An arginine on one of the target's helices meets several nanobody side chains at once, with a nearby leucine offering a nonpolar surface beside it. The target is a DNA-binding MarR family transcriptional regulator from Microbacterium, and the binder is a 114-residue nanobody (VHH).

Target sequence: MPTTQSATLESSVCFALYSSLQTTLGLYRELLAPWGLTYQQLLVLAIVWERGEVAPGVLADELCLDPSSVSGLLGRMERAGLVRREHDAADRRAVRVTPTERSLDIRAELGHLERCVTDAMQITRADAETLVASLHSLRTTVRAYDARGATAEALASRPIPSAPDTTED

Starting binder: QVQLQESGGGLVQAGGSLRLSCAASGSDLLYFGDGWYRQAPGKQREFVAISGSESPYIAGSVKGRFTISRDNAKNTVYLQMNSLEPEDTAVYYCNVSGFIGSYWGQGTQVTVSA

Predicted complex (target, then binder):
């Protein structure tokens, strides 16, 4: 048993998620450095490559990002020549994100990425499937929680500073 | 454990057509993608087409002349090449992956004579 460490942090689900993500992002940073890609950019490209085209709202939903974050990310990727944003002539609000030839050339060079990540994680396919299912369940319940409502209720329930003591005696 | 076999290449006169096939074999069909690339002598490998679940994407240089399609029952992706030009002469490779190219075929030669 650890005798001097805080067991609270190490046993925290929230910290485990945080630290695992940070470590995984570090791995991707090293693997993607030769192409100047961030992990988020790779995720956008993976969806765009798989589908050929996709609406920004679909990207926001699938990547768990708010619309302004997706817009900023897509703007940077478009300036980098990785994606193209096209407006429907009939409906200017209908935006489609498509890949560029530069991104598809990069795709051809990333064939080792999945193997490297799989080797680094050292988990079986069965354990990976179980972990993914648990993480999806967590995401679903957290996404459904009304944090603003809960916070407002907590603040409304704070004790009101008491008046001078006039209680029965 | 995925193996790809391209076929359908050959010699054709300018203006002609060819249909390339990429047949996949192996156990992991979830990774079968749908990209075609080509490499001409002395040039870098370049993108030609991908089959997307929502929309295919075709390289600008061959848009309108080349199309890509799938036959899921046969685990086969096709590249239909029409109005061929001598500049289309290359070894054509299919590439299969989820979001990252993981498997390459051996290539099939396409030669377009003037």

All structures and outcomes here come from computation, and none is measured. Numbering is sequential along each chain, not by an antibody scheme.

At the start, binder Y37, N95 and S97 hydrogen-bond to that arginine, target R107, while binder Y37, F47, I50 and Y57 gather around target L104. The CDR2 backbone pairs with that of target E50 and R51, and CDR3 reaches target A46 and L113. Each variant is made from, and compared with, the incumbent, the best design so far.

Predicted binding strength for the S97->R variant is lower than for the incumbent. The CDR3 serine hydrogen-bonds to target R107, whereas the arginine variant cannot be placed with confidence. A long, positive side chain plausibly crowds and repels the target's arginine.

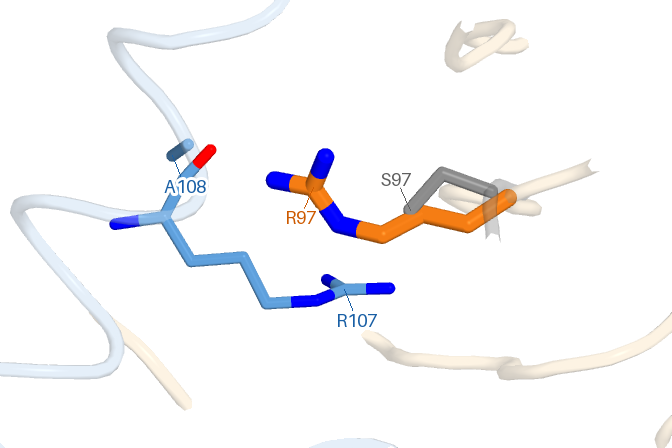
S97->R is overlaid on the earlier pose near target R107 and A108, with the old side chain gray, the new one orange and target residues blue. Dashes in these pictures mark polar contacts in a single prediction; some don't hold up in repeat predictions, and the text doesn't count them.

The modelled grip of the Y31->A variant on the target loosens. This CDR1 tyrosine has no steady target contact, and the variant has no reliable pose, so the contacts do not explain the loss.

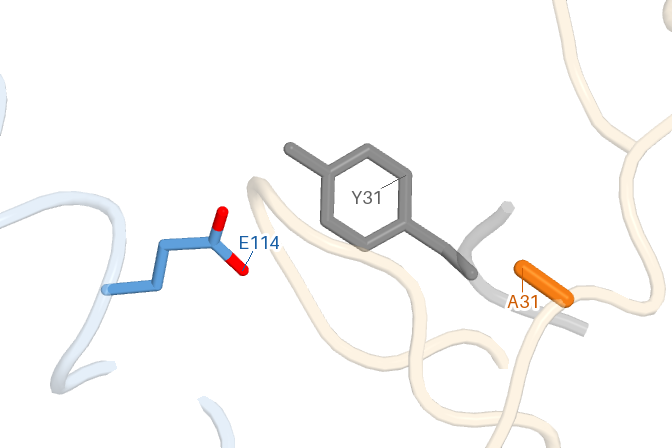
Y31->A is overlaid on the earlier pose, with target E114.

Given F99->V, expected binding drops. The CDR3 phenylalanine rests against target A46, while the valine variant's position is uncertain. A short, branched side chain may be unable to cover the helical surface that the ring reaches.

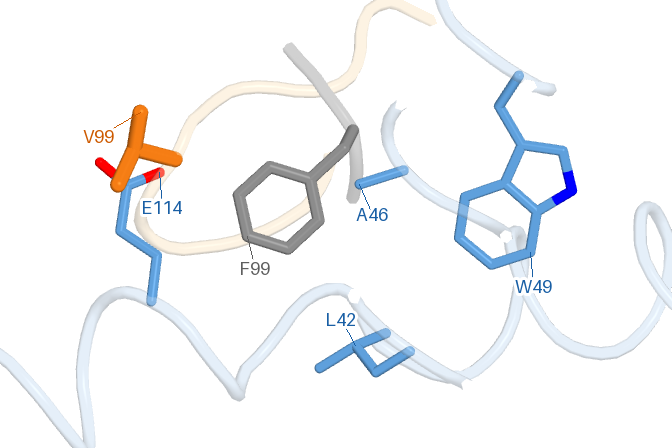
F99->V is overlaid on the earlier pose among target L42, A46, W49 and E114.

For the G98->K variant, computed binding is stronger than the incumbent's. The CDR3 glycine has no lasting contact, and the lysine only grazes target E114. Attraction between opposite charges, or a less flexible loop, could contribute, though so light a contact establishes neither. K98 is carried forward.

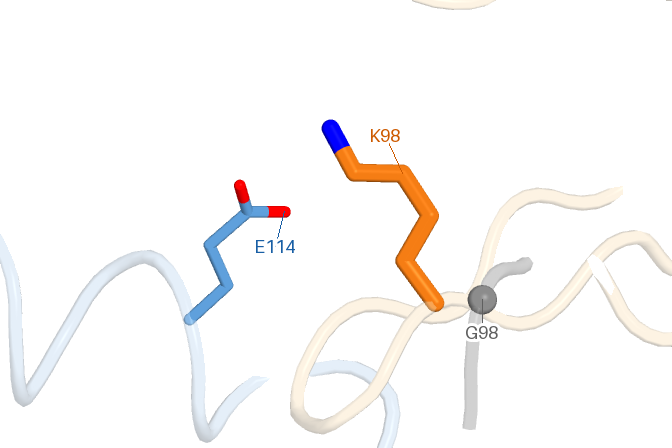
G98->K is shown with target E114.

Against the target, the G33->T variant is predicted to perform far worse than the incumbent. The backbone of this CDR1 glycine hydrogen-bonds to target R107, and with threonine no dependable pose emerges. A side chain here may obstruct that close approach or alter the backbone's shape.

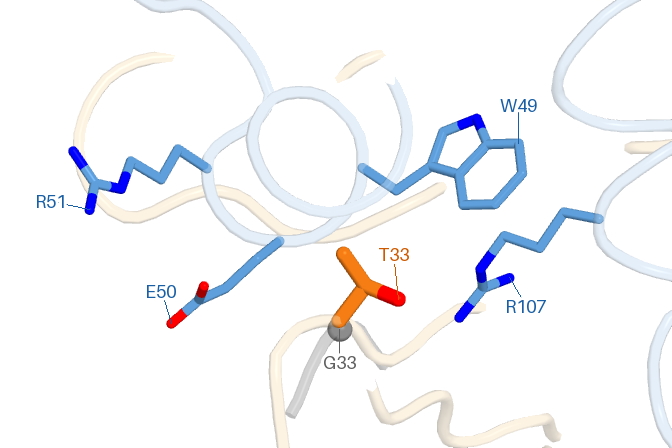
G33->T is overlaid on the earlier pose with target W49, E50, R51 and R107.

Relative to the incumbent, S102->D greatly weakens the modelled association. The CDR3 serine just brushes target R107 and G111, and the aspartate variant has no trustworthy placement. An acid near an arginine looks attractive, but stripping water from a carboxylate is costly without a well-aligned partner, which may be the difficulty here.

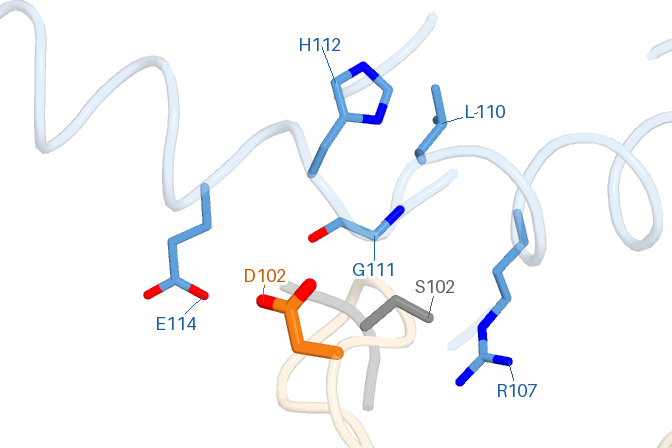
S102->D is shown with target R107, L110, G111, H112 and E114.

Computed binding strength for the S55->L variant is far lower than for the incumbent. The CDR2 serine makes a backbone-to-backbone hydrogen bond with target R51 and lies against target E53. The leucine's contacts are unresolved, but its nonpolar bulk probably suits this polar edge poorly.

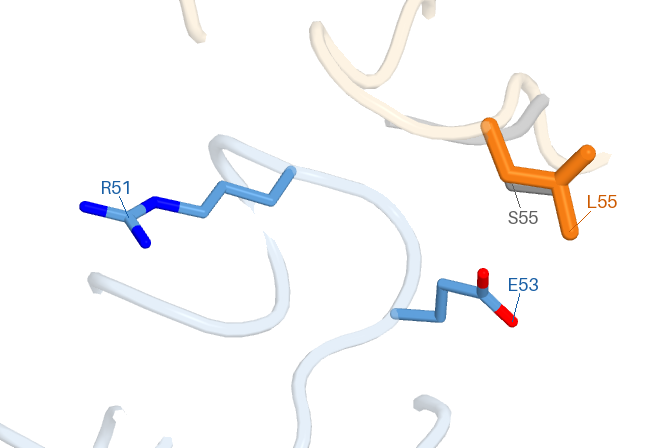
S55->L is shown with target R51 and E53.

The predicted grip of the G52->M variant loosens sharply. Binder G52, in CDR2, skims target E50, R51 and G52, and methionine leaves the pose in doubt. The glycine may supply the room or backbone angles that let its neighbours pair with the target.

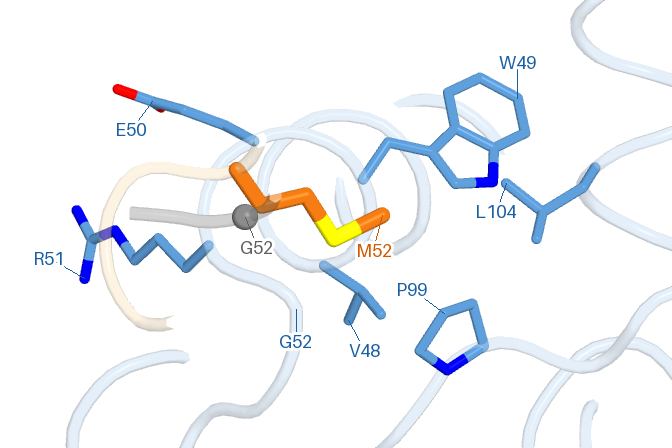
Binder G52->M is shown with target V48 through G52, P99 and L104.

With Y57->N, modelled binding drops steeply. The CDR2 tyrosine lies across target P99 and L104, whereas the asparagine variant finds no convincing placement. A small, polar amide is presumably a poor substitute for a broad ring on this nonpolar patch.

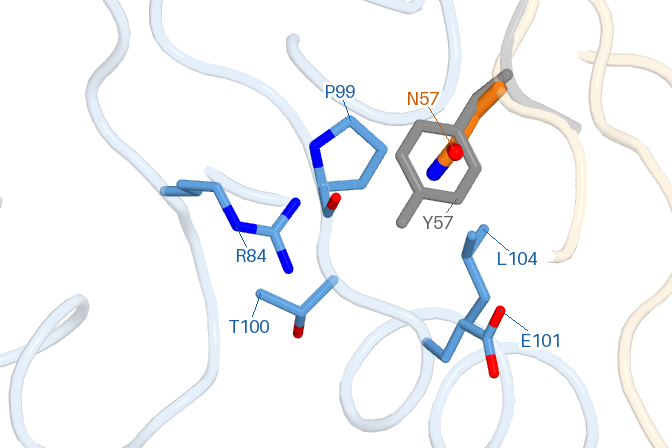
Y57->N is overlaid on the earlier pose with target R84, P99, T100, E101 and L104.

For the S97->V variant, predicted binding is stronger than the incumbent's. In the incumbent, which carries K98, the serine makes only glancing contact with target R107. Valine packs against that arginine, although binder Y37 loses its hydrogen bond to it. Arginine has a hydrocarbon stem as well as a charged tip, which may be why a compact nonpolar neighbour helps where a second arginine does not. V97 joins K98 in the incumbent.

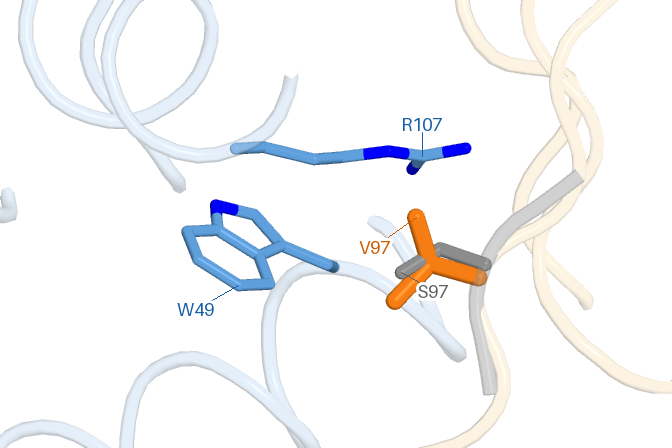
S97->V is shown with target W49 and R107.

The F99->M variant is expected to perform far worse against the target than the incumbent. By now the phenylalanine nestles against target Y39, L42 and L43. Methionine retains only L43, and neighbouring binder I100 loses its packing against target L113. Together with the valine result, this suggests that being hydrophobic is not enough at position 99, and that the broad, rigid ring helps seat the loop.

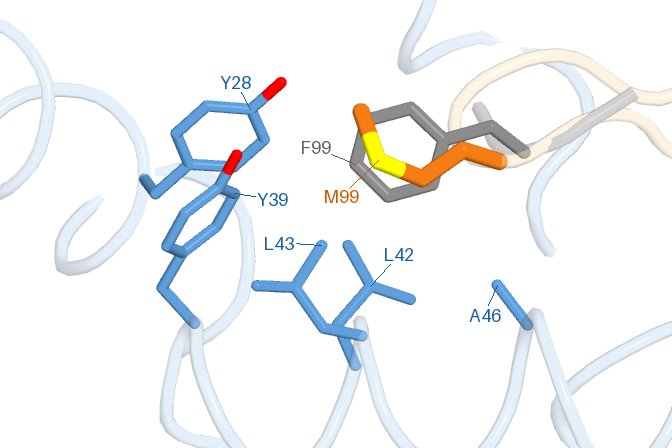
F99->M is shown with target Y28, Y39, L42, L43 and A46.

Relative to the incumbent, which now includes V97, G52->M greatly weakens the computed association. The glycine again lightly touches target E50, R51 and G52, and the methionine variant again lacks a reliable pose. The gain in CDR3 apparently does nothing to relieve this constraint in CDR2.

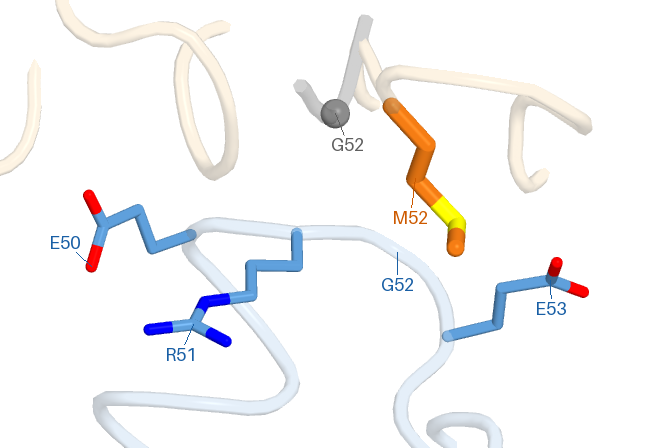
Binder G52->M is overlaid on the earlier pose with target E50, R51, G52 and E53.

The modelled grip of the S53->G variant loosens markedly. The CDR2 serine forms a backbone-to-backbone hydrogen bond with target E50, while glycine merely brushes target E50 and R51. Binder E54 also loses its packing against target R51, and binder S55 its backbone bond to the same residue. Glycine has the backbone atoms needed for pairing, so the likely cause is added flexibility that unsettles the whole segment.

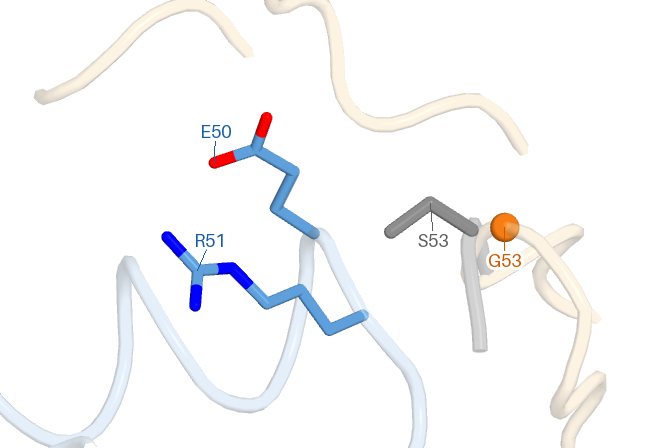
S53->G is shown with target E50 and R51.

Given G101->E, predicted binding rises. The CDR3 glycine scarcely reaches target E114, whereas the glutamate packs against it. This brings like charges close together, and binder Y103 loses its hydrogen bond to target E114, so the contacts explain the gain only in part. Extra packing or a steadier loop may outweigh those costs. Binder E101 is carried forward.

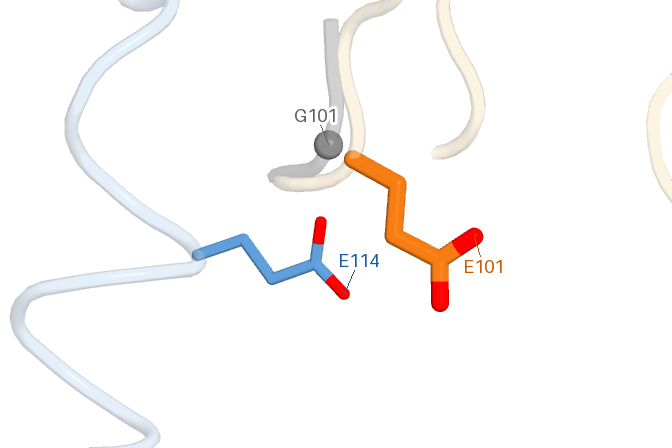
Binder G101->E is shown with target E114.

Expected binding strength for the G33->L variant is far lower than for the incumbent. The glycine now only skims target E50 and R107, and the leucine variant cannot be positioned reliably. Since polar threonine and nonpolar leucine both fare badly, limited space or backbone geometry is a likelier cause than polarity.

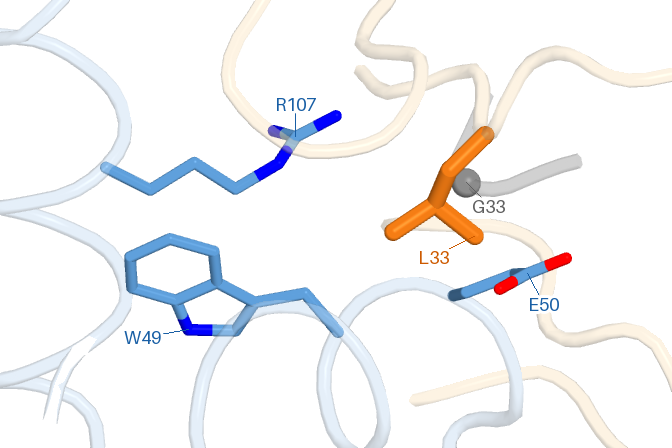
G33->L is overlaid on the earlier pose with target W49, E50 and R107.

The best design overall carries S97->V + G98->K + G101->E, all in CDR3. It is predicted to bind far better than the starting binder, and its interface is modelled with confidence.

Final binder: QVQLQESGGGLVQAGGSLRLSCAASGSDLLYFGDGWYRQAPGKQREFVAISGSESPYIAGSVKGRFTISRDNAKNTVYLQMNSLEPEDTAVYYCNVVKFIESYWGQGTQVTVSA

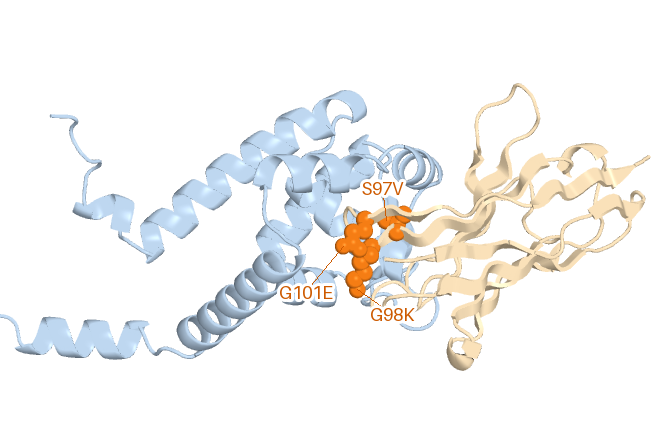
The whole final complex is shown with the target pale blue, the binder pale orange and the side chains of S97->V + G98->K + G101->E as orange spheres.

The predictions favor a binder that covers this target's nonpolar patches with aromatic and aliphatic side chains. Binder Y37, F47, I50 and Y57 surround target L104, and binder Y37 and W104 rest on target A108. Binder F99 meets target Y39, L42 and L43, while binder I100 lies against target Y28, L113, E114 and V117 and bonds to the backbone of E114. Of these binder positions only 57 and 99 are varied, and both prefer their aromatic ring to the replacements tried.

Beside target R107, the favored arrangement is a compact nonpolar residue at binder 97, with binder N95 supplying a hydrogen bond. Near target E114, lysine at binder 98 and glutamate at binder 101 each improve on glycine, though the reasons are uncertain and the glutamate is assessed only with the lysine present. Along target E50 and R51, the models favor preserving the backbone pairing of binder S53, E54 and S55.

The changes to avoid in the binder, by these predictions, are larger residues in place of G33 or G52, glycine at 53, leucine at 55, arginine at 97, aspartate at 102 and trimming Y31 to alanine. Several of those positions hardly meet the target, so a sparse set of contacts does not mean that a residue is free to change.